The site on this target poses a chemical problem: acidic side chains are scattered around greasy patches and exposed backbone, so a binder must answer negative charge and bury hydrophobic surface at once. The target is the sugar-specific transcriptional regulator TrmB from Haloarchaeobius, and the binder is an antibody Fv. Every structure and every verdict on binding here is computed, not measured.

Target sequence (possibly one domain of the protein): MSTQRAVLRQTTEPIPAELTSPTAKLIYLYLDTTGQSTVDEMQQSLDIPKLALFSVLGSLTDTGLVECDGDCYAAS
Starting binder, heavy chain then light chain: VH: DVQLVESGGGLVQPGGSRKLSCSASGFTISDYLTHWVRQAPEKGLEWVAYISRRRNTTYYADTVKGRFTISRDDPKNTLFLQMTSLRSEDTAMYYCVRIFAVDINQIEMFWGQGTTLTVSS VL: DIVMTQATSSVPVTPGESVSISCRSSKSLSPEDPMISLYWFLQRPGQSPQLLIYRFSNRASGVPDRFSGSGSGTAFTLTISRLEAEDVGVYYCMQRYQRRSTFGAGTKLELK

Computed backbone of the complex, before any changes:
Amino acid sequence: MSTQRAVLRQTTEPIPAELTSPTAKLIYLYLDTTGQSTVDEMQQSLDIPKLALFSVLGSLTDTGLVECDGDCYAAS
Amino acid sequence: DVQLVESGGGLVQPGGSRKLSCSASGFTISDYLTHWVRQAPEKGLEWVAYISRRRNTTYYADTVKGRFTISRDDPKNTLFLQMTSLRSEDTAMYYCVRIFAVDINQIEMFWGQGTTLTVSS
Amino acid sequence: DIVMTQATSSVPVTPGESVSISCRSSKSLSPEDPMISLYWFLQRPGQSPQLLIYRFSNRASGVPDRFSGSGSGTAFTLTISRLEAEDVGVYYCMQRYQRRSTFGAGTKLELK
Repeated sequence: MSTQRAVLRQTTEPIPAELTSPTAKLIYLYLDTTGQSTVDEMQQSLDIPKLALFSVLGSLTDTGLVECDGDCYAAS
Repeated sequence: DVQLVESGGGLVQPGGSRKLSCSASGFTISDYLTHWVRQAPEKGLEWVAYISRRRNTTYYADTVKGRFTISRDDPKNTLFLQMTSLRSEDTAMYYCVRIFAVDINQIEMFWGQGTTLTVSS
Repeated sequence: DIVMTQATSSVPVTPGESVSISCRSSKSLSPEDPMISLYWFLQRPGQSPQLLIYRFSNRASGVPDRFSGSGSGTAFTLTISRLEAEDVGVYYCMQRYQRRSTFGAGTKLELK
């Protein structure tokens, strides 16, 4: 975006309004930035226990903010 | 304030085609995961298809794969289901469905009133 | 696909009673697995289905606390305490595994 009015040409989508928890925001941004990731990769990269990841990913998947295919999760 | 209105049903012959529409009001359809679900007396409720918020993923039930296409016109705030090669088994009430979260631990689901498709000679 | 079975098709009920509706899955469903979810819906006569329970036991927005979901493995139960006349209709369970969802055949509650 080297040439223009940055205010009208955001290159980054805003965090969905329904994400109020810092942990949910972090996981969503991680997936949106990295493309797709496994739970093990998220645990290693974010230093979040698997039980917390499972809980948040389950909720994100139910809302349609995240999808899973095989072992991988991605922002959708 | 939130409303989903399905249309485009009616009577169609086997082998025919039909495009269902779902007009959304009171919200921006591209902010949500949206689905088509159908209900038939003999088969009950069946999930049919969904399209992701960014339209980068679509998914279909095996019973309709290759015959049905889900799509969205975001400027018109409208969801579609294009149906081809229709069979008598496709006869059902078709609903569009939006999932919404007030918070990730508090989910709402909103269903339209449905449109009836009848596939019969 | 995972088959969801609601063996009872109809249950006669009286307002004020507690009622339980059963649903069984052909495969074990673990609440800890983020790829899996379990839902309950009510369809009142002449209306579209309404979400009652998501992720096994969480009530959807606006759903009274007399509705509760429970169960594990392959056996799940929706319990309605102090049933009201407005609770009659057809109750469906549904599972989601990754991108696929399947419904039970439904259990109708009707006034005696």

Numbering runs sequentially along each chain shown. Binder residues carry a chain name; the others belong to the target. Each round tests mutations on the template, meaning the best design so far, and only a predicted improvement replaces it.

Would light-chain R55T, in CDR-L2, make the binder hold the target more tightly or more loosely than the template does?

Prediction: Much more loosely; the template stays. Light-chain R55 packs on the target's G58 and D62 and forms a salt bridge with D62. T55 has no confidently modelled position. A likely reason is lost charge pairing, since threonine is neutral and short.

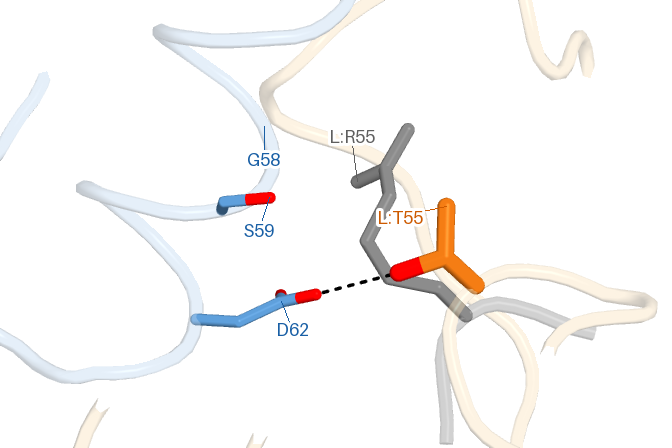
Light-chain R55T, with the old side chain in gray, the new one in orange and the target's G58, S59 and D62 in blue. In every panel, a dashed line is a polar contact in that particular model; a bond that most other predictions lack is treated as absent in the text.

True or false: heavy-chain R54V, in CDR-H2, is predicted to strengthen binding.

Prediction: False; binding is expected to weaken, and the template stays. Heavy-chain R54 makes salt bridges with the target's E13 and D32, hydrogen-bonds to Y28 and packs on S76. The model doesn't place V54 reliably, but valine can offer neither charge nor a hydrogen bond, which probably costs something beside two acids.

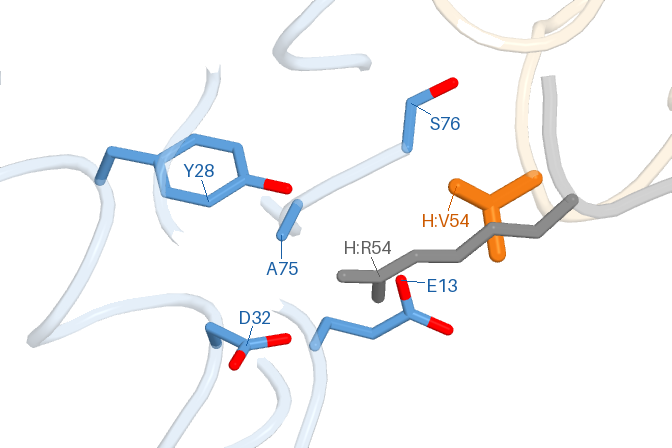
Heavy-chain R54V near the target's E13, Y28, D32, A75 and S76.

What is the predicted verdict on light-chain Q98G, in CDR-L3?

Prediction: Neutral; the template is kept. Light-chain Q98 packs on the target's C68 and hydrogen-bonds to the backbone of G70. G98, with no side chain, keeps no lasting contact. The glutamine's contacts therefore seem to add little here.

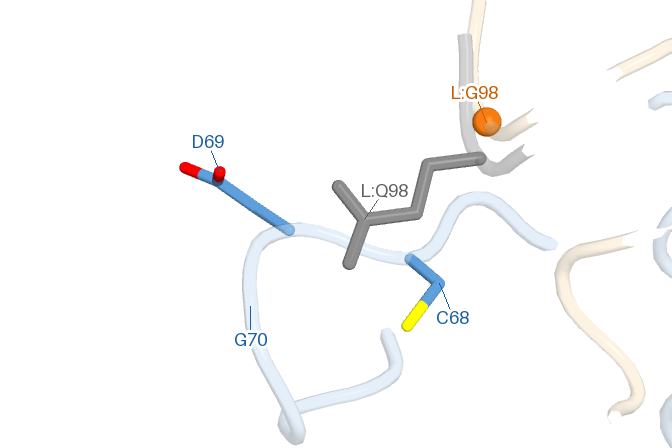
Light-chain Q98G near the target's C68, D69 and G70.

Is heavy-chain I99W + light-chain R96G, one mutation in each CDR3, likely to make the binder stickier?

Prediction: No, likely less sticky; neither mutation is carried forward. Heavy-chain I99 packs on the target's T63, while light-chain R96 packs on T61 and forms a salt bridge with D62. Neither replacement is positioned with confidence. Losing the arginine's charge beside D62 may hurt, but the pair can't be separated, so the tryptophan may share the blame.

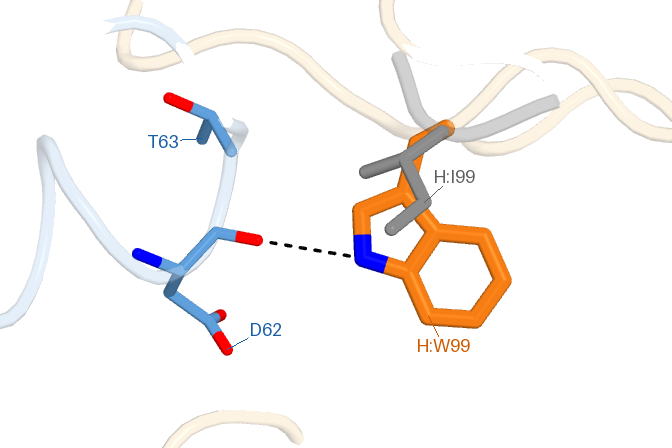
Heavy-chain I99W near the target's D62 and T63.

Is predicted binding preserved, improved or reduced by light-chain P34G, in CDR-L1?

Prediction: Reduced; the template stays. Light-chain P34 packs on the target's F54, L57 and Y73, a greasy, partly aromatic patch. G34 has no dependable modelled pose. Glycine has no side chain to cover that patch, which plausibly explains the loss.

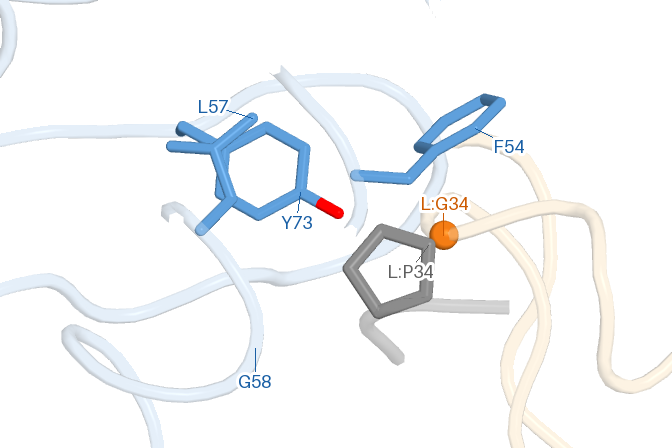
Light-chain P34G near the target's F54, L57, G58 and Y73.

Would heavy-chain D103L, in CDR-H3, be expected to tighten or loosen the grip on the target?

Prediction: Loosen it; the mutation is dropped. Heavy-chain D103 only grazes the target's E18 and T20, and L103 can't be placed with confidence. So slight a starting contact doesn't explain the result, though trading a charged side chain for a greasy one near polar neighbors may be unfavorable.

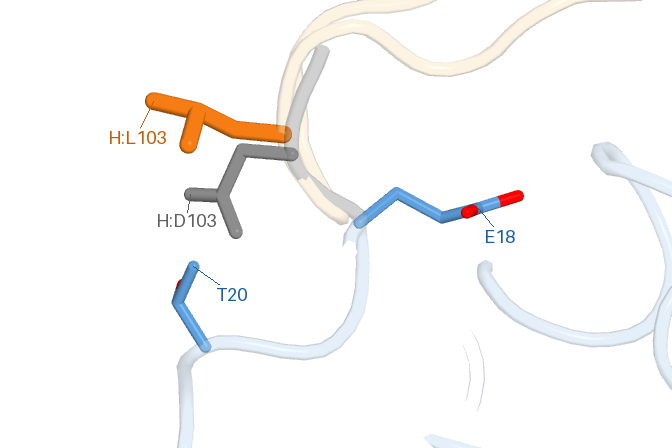
Heavy-chain D103L near the target's E18 and T20.

Does light-chain M35R, in CDR-L1, bind the target more tightly or more loosely than the template, as far as the model can tell?

Prediction: More tightly; light-chain R35 joins the template. M35 packs on the target's C68. R35 keeps that contact and adds a salt bridge with D71, so opposite charges meeting is the likely benefit. Nearby, light-chain P34 gains a hydrogen bond from its backbone to T61, and light-chain R96 gains one to T61 as well.

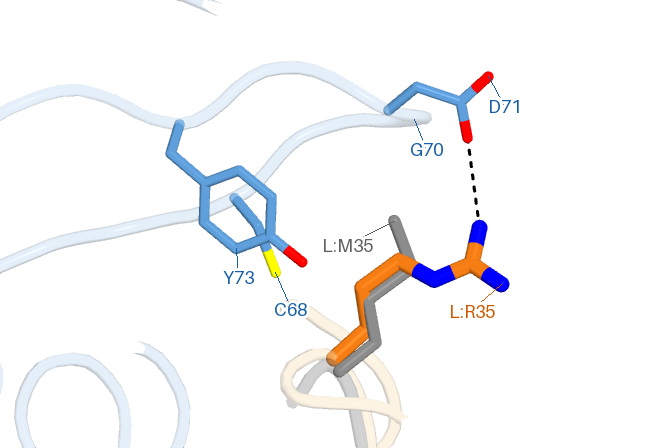
Light-chain M35R near the target's C68, G70, D71 and Y73.

True or false: heavy-chain Y50I, in CDR-H2, is predicted to strengthen binding.

Prediction: False; binding is essentially unchanged, and the template stays. Heavy-chain Y50 hydrogen-bonds to the target's E67, and I50, which can't do so, makes no stable contact. The light chain's new hydrogen bonds to T61 vanish too. Against that, heavy-chain R53 now packs on S76 and heavy-chain I104 on T63, which may offset the losses.

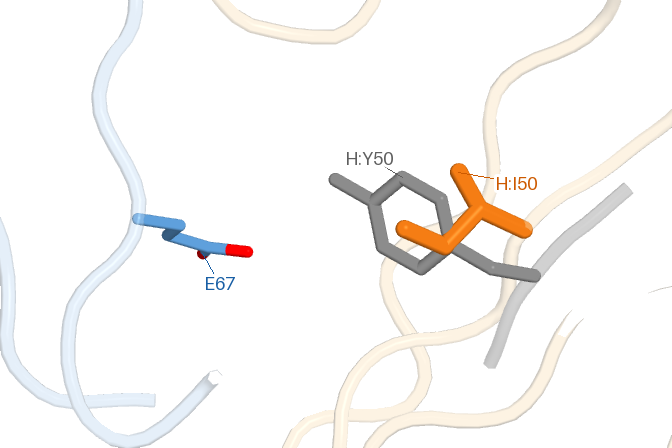
Heavy-chain Y50I near the target's E67.

What is the predicted verdict on heavy-chain T57N, in CDR-H2, + light-chain P34G, in CDR-L1?

Prediction: Detrimental; neither is adopted. Heavy-chain N57 keeps what T57 had, a hydrogen bond to and packing on the target's E67. Light-chain G34 merely grazes F54 and Y73, where P34 packed on them and on L57, and the hydrogen bonds to T61 from light-chain P34 and R96 disappear. The contacts point toward the glycine, though the pair was tested only together.

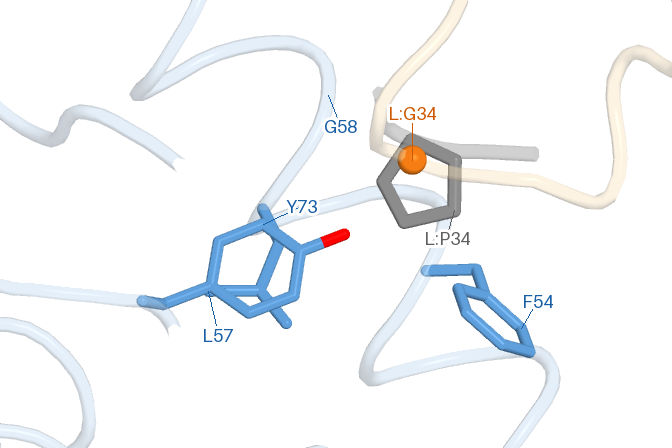
Light-chain P34G near the target's F54, L57, G58 and Y73.

Is heavy-chain S52A + R54L + I107H, two mutations in CDR-H2 and one in CDR-H3, likely to make the binder stickier?

Prediction: No, likely unchanged; the template stays. Heavy-chain A52 grazes the target's S76 just as S52 did. L54 gives up R54's salt bridge with D32 and its hydrogen bonds to the backbone of A75 and S76, but packs on E13, A75 and S76. H107 keeps I107's packing on D62 and T63 and adds hydrogen bonds to S59 and D62. Those polar gains may compensate for the lost charge; the trio doesn't show which mutation does what.

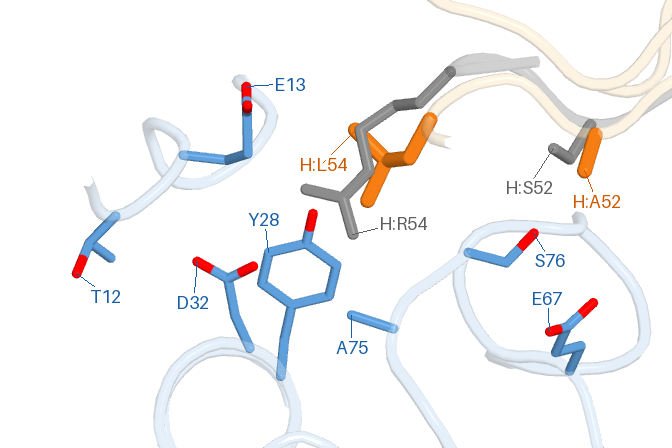
Heavy-chain R54L and S52A near the target's T12, E13, Y28, D32, E67, A75 and S76.

Is predicted binding preserved, improved or reduced by heavy-chain L33Y, in CDR-H1, + light-chain P34A, in CDR-L1, + light-chain Y54K, in the framework?

Prediction: Reduced; none of the three is kept. Heavy-chain Y33 holds L33's packing on the target's G64 and adds T63. Light-chain A34 still packs on F54, L57 and Y73, but P34's backbone hydrogen bond to T61 is gone, as is light-chain R96's bond to T61. Light-chain K54 loses Y54's glancing touch on D62. The lost hydrogen bonds may matter, but no single mutation can be blamed.

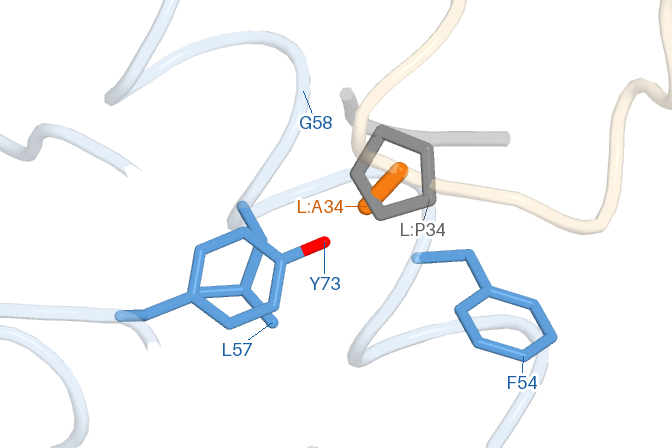
Light-chain P34A near the target's F54, L57, G58 and Y73.

Would light-chain R99Q, in CDR-L3, be expected to tighten or loosen the grip on the target?

Prediction: Tighten it; light-chain Q99 joins the template. R99 forms a salt bridge with the target's E67 and packs on D69. Q99 packs on E67 instead and hydrogen-bonds to the backbone of C68. Since a salt bridge and several neighboring hydrogen bonds are lost, the contacts don't really explain the gain; they show only that a neutral, polar side chain can serve here.

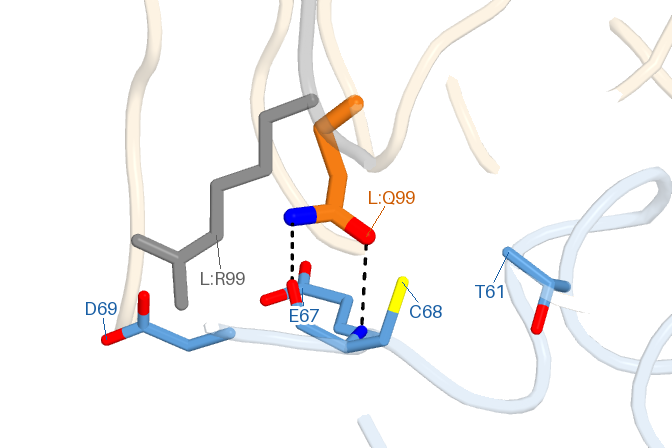
Light-chain R99Q near the target's T61, E67, C68 and D69.

Would light-chain E32Y + Q98E, in CDR-L1 and CDR-L3, bind more tightly or more loosely than the template, according to the model?

Prediction: More tightly; both mutations join the template. Light-chain Y32, like E32, only brushes the target's F54. E98 keeps Q98's packing on C68, extends it to D69 and hydrogen-bonds to the backbone of G70. That bond may help, but E98 also sits close to D69, and like charges repel. The source of the gain is unclear, and neither mutation can claim it alone.

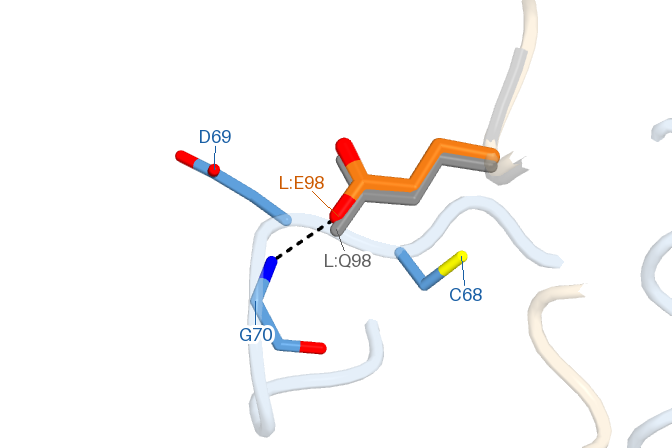
Light-chain Q98E near the target's C68, D69 and G70.

True or false: heavy-chain R53L + V102D, in CDR-H2 and CDR-H3, + light-chain R96K, in CDR-L3, is predicted to strengthen binding.

Prediction: False; binding is expected to be far weaker, and the template stays. Heavy-chain R53 hydrogen-bonds to the target's Y28 and to the backbone of S76, and packs on L65; L53 packs only on G64. Heavy-chain D102 packs on E18, acid against acid. Light-chain K96 keeps R96's salt bridge with D62 but not its packing on T61 and D62. The lost hydrogen bonds at heavy-chain 53 are a plausible cause, but the three can't be untangled.

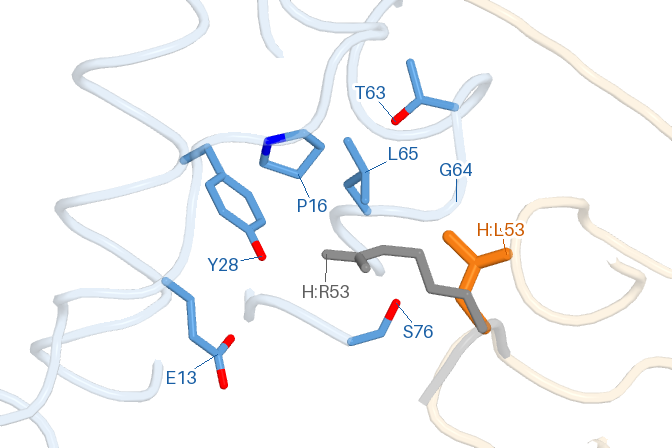
Heavy-chain R53L near the target's E13, P16, Y28, T63, G64, L65 and S76.

What is the predicted verdict on heavy-chain N105G, in CDR-H3, + light-chain Y39W, in CDR-L1?

Prediction: Neutral; the template stays. Heavy-chain G105 skims the target's S59 as N105 did. Light-chain Y39 hydrogen-bonds to D62, whereas W39 packs on it. Either aromatic side chain seems able to occupy this spot, with packing perhaps standing in for the hydrogen bond.

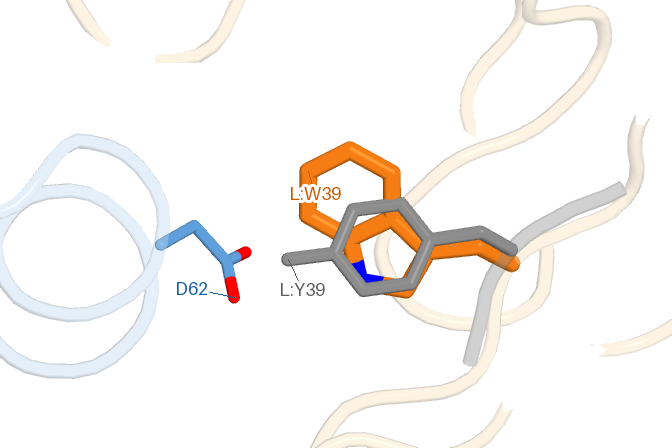
Light-chain Y39W near the target's D62.

Is light-chain Y32W, in CDR-L1, likely to make the binder stickier?

Prediction: No, likely unchanged; Y32 stays in the template. It only brushes the target's F54, while W32 packs on L51. Greasy contact with leucine is reasonable chemistry, yet here it brings no predicted gain, and the contacts don't say why.

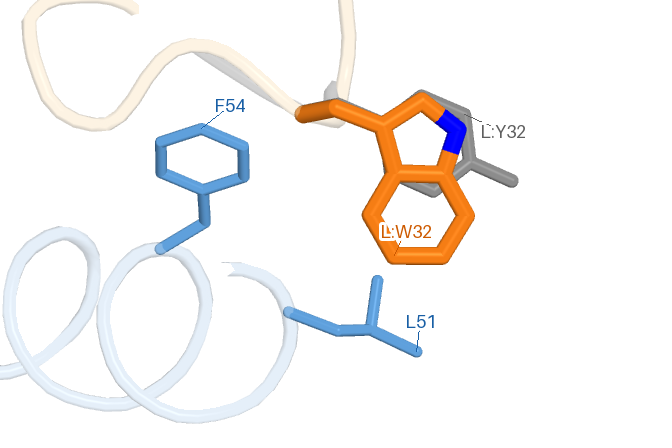
Light-chain Y32W near the target's L51 and F54.

Is predicted binding preserved, improved or reduced by heavy-chain T34M + I99V + V102E, one mutation in CDR-H1 and two in CDR-H3?

Prediction: Improved; all three join the template. Heavy-chain M34, like T34, makes no steady contact with the target. V99 packs on T63, which I99 scarcely met in this template. E102 just reaches A17 and E18, where V102 had no stable contact. Elsewhere, heavy-chain R54 loses its contacts with Y28, D32 and S76, while R55 packs on S76 and I104 on E18. The better packing at 99 may contribute, but the trio shares the credit.

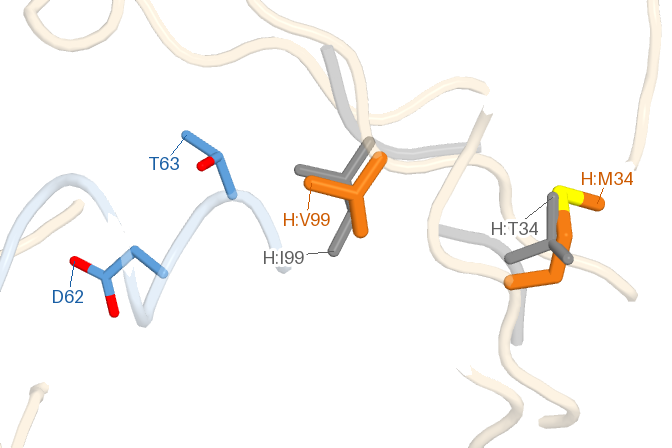
Heavy-chain I99V and T34M near the target's D62 and T63.

Would light-chain R55W, in CDR-L2, be expected to tighten or loosen the grip on the target?

Prediction: Loosen it, by a large margin; the template stays. Light-chain R55 packs on the target's G58 and D62 and forms a salt bridge with D62. W55 packs on S55 and G58 but leaves D62 unpaired. Aromatic bulk probably can't replace the positive charge.

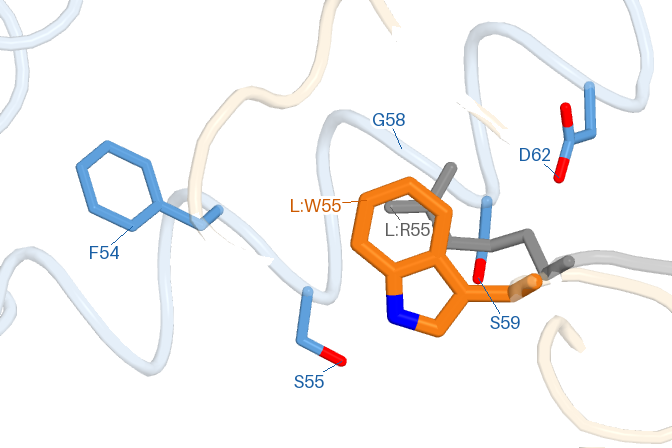
Light-chain R55W near the target's F54, S55, G58, S59 and D62.

The overall best is therefore the template that carries heavy-chain T34M, I99V and V102E with light-chain E32Y, M35R, Q98E and R99Q. It is predicted to bind far better than the starting design.

Final binder, heavy chain then light chain: VH: DVQLVESGGGLVQPGGSRKLSCSASGFTISDYLMHWVRQAPEKGLEWVAYISRRRNTTYYADTVKGRFTISRDDPKNTLFLQMTSLRSEDTAMYYCVRVFAEDINQIEMFWGQGTTLTVSS VL: DIVMTQATSSVPVTPGESVSISCRSSKSLSPYDPRISLYWFLQRPGQSPQLLIYRFSNRASGVPDRFSGSGSGTAFTLTISRLEAEDVGVYYCMQRYEQRSTFGAGTKLELK

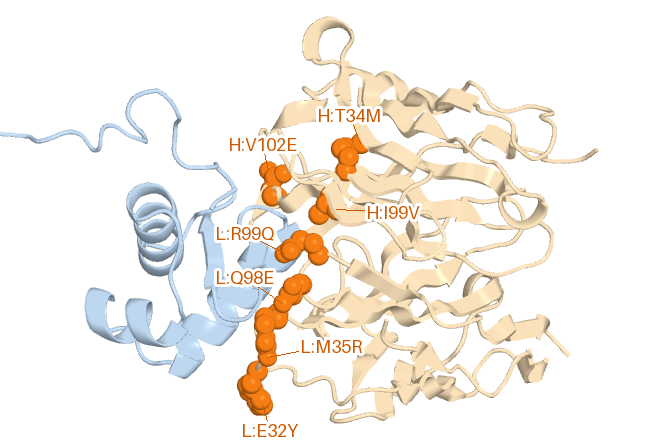
The whole final complex, with the target in pale blue, the binder in pale orange and the side chains that differ from the start as orange spheres.

What does this target want from a binder? The predictions favor positive charge facing its acids. The clearest case is light-chain 55, where arginine pairs with D62 and both threonine and tryptophan are predicted to cost a great deal. Arginine at light-chain 35, reaching D71, is the clearest single gain. Light-chain R96 also pairs with D62, and heavy-chain R53 hydrogen-bonds to Y28 and S76; keeping both is prudent, though their replacements were tested only in combinations. Heavy-chain 54 favors arginine over valine, yet leucine was tolerated alongside other changes.

Light-chain 34 wants proline against F54, L57 and Y73. Glycine alone is predicted to weaken binding, and alanine did no better in company. Heavy-chain 99 appears to suit a modest greasy side chain such as valine near T63, again with shared evidence, and heavy-chain 103 favors aspartate over leucine.

Charge isn't a universal answer: light-chain 99 favors neutral glutamine over arginine, even beside E67. Light-chain 98 tolerates glycine in place of glutamine, and glutamate there came with a gain it shares with E32Y. Heavy-chain 50 and light-chain 32 look forgiving, as does light-chain 39 toward tryptophan. Above all, the predictions advise against removing the arginine that faces D62 from light-chain 55, or stripping the proline from the greasy patch.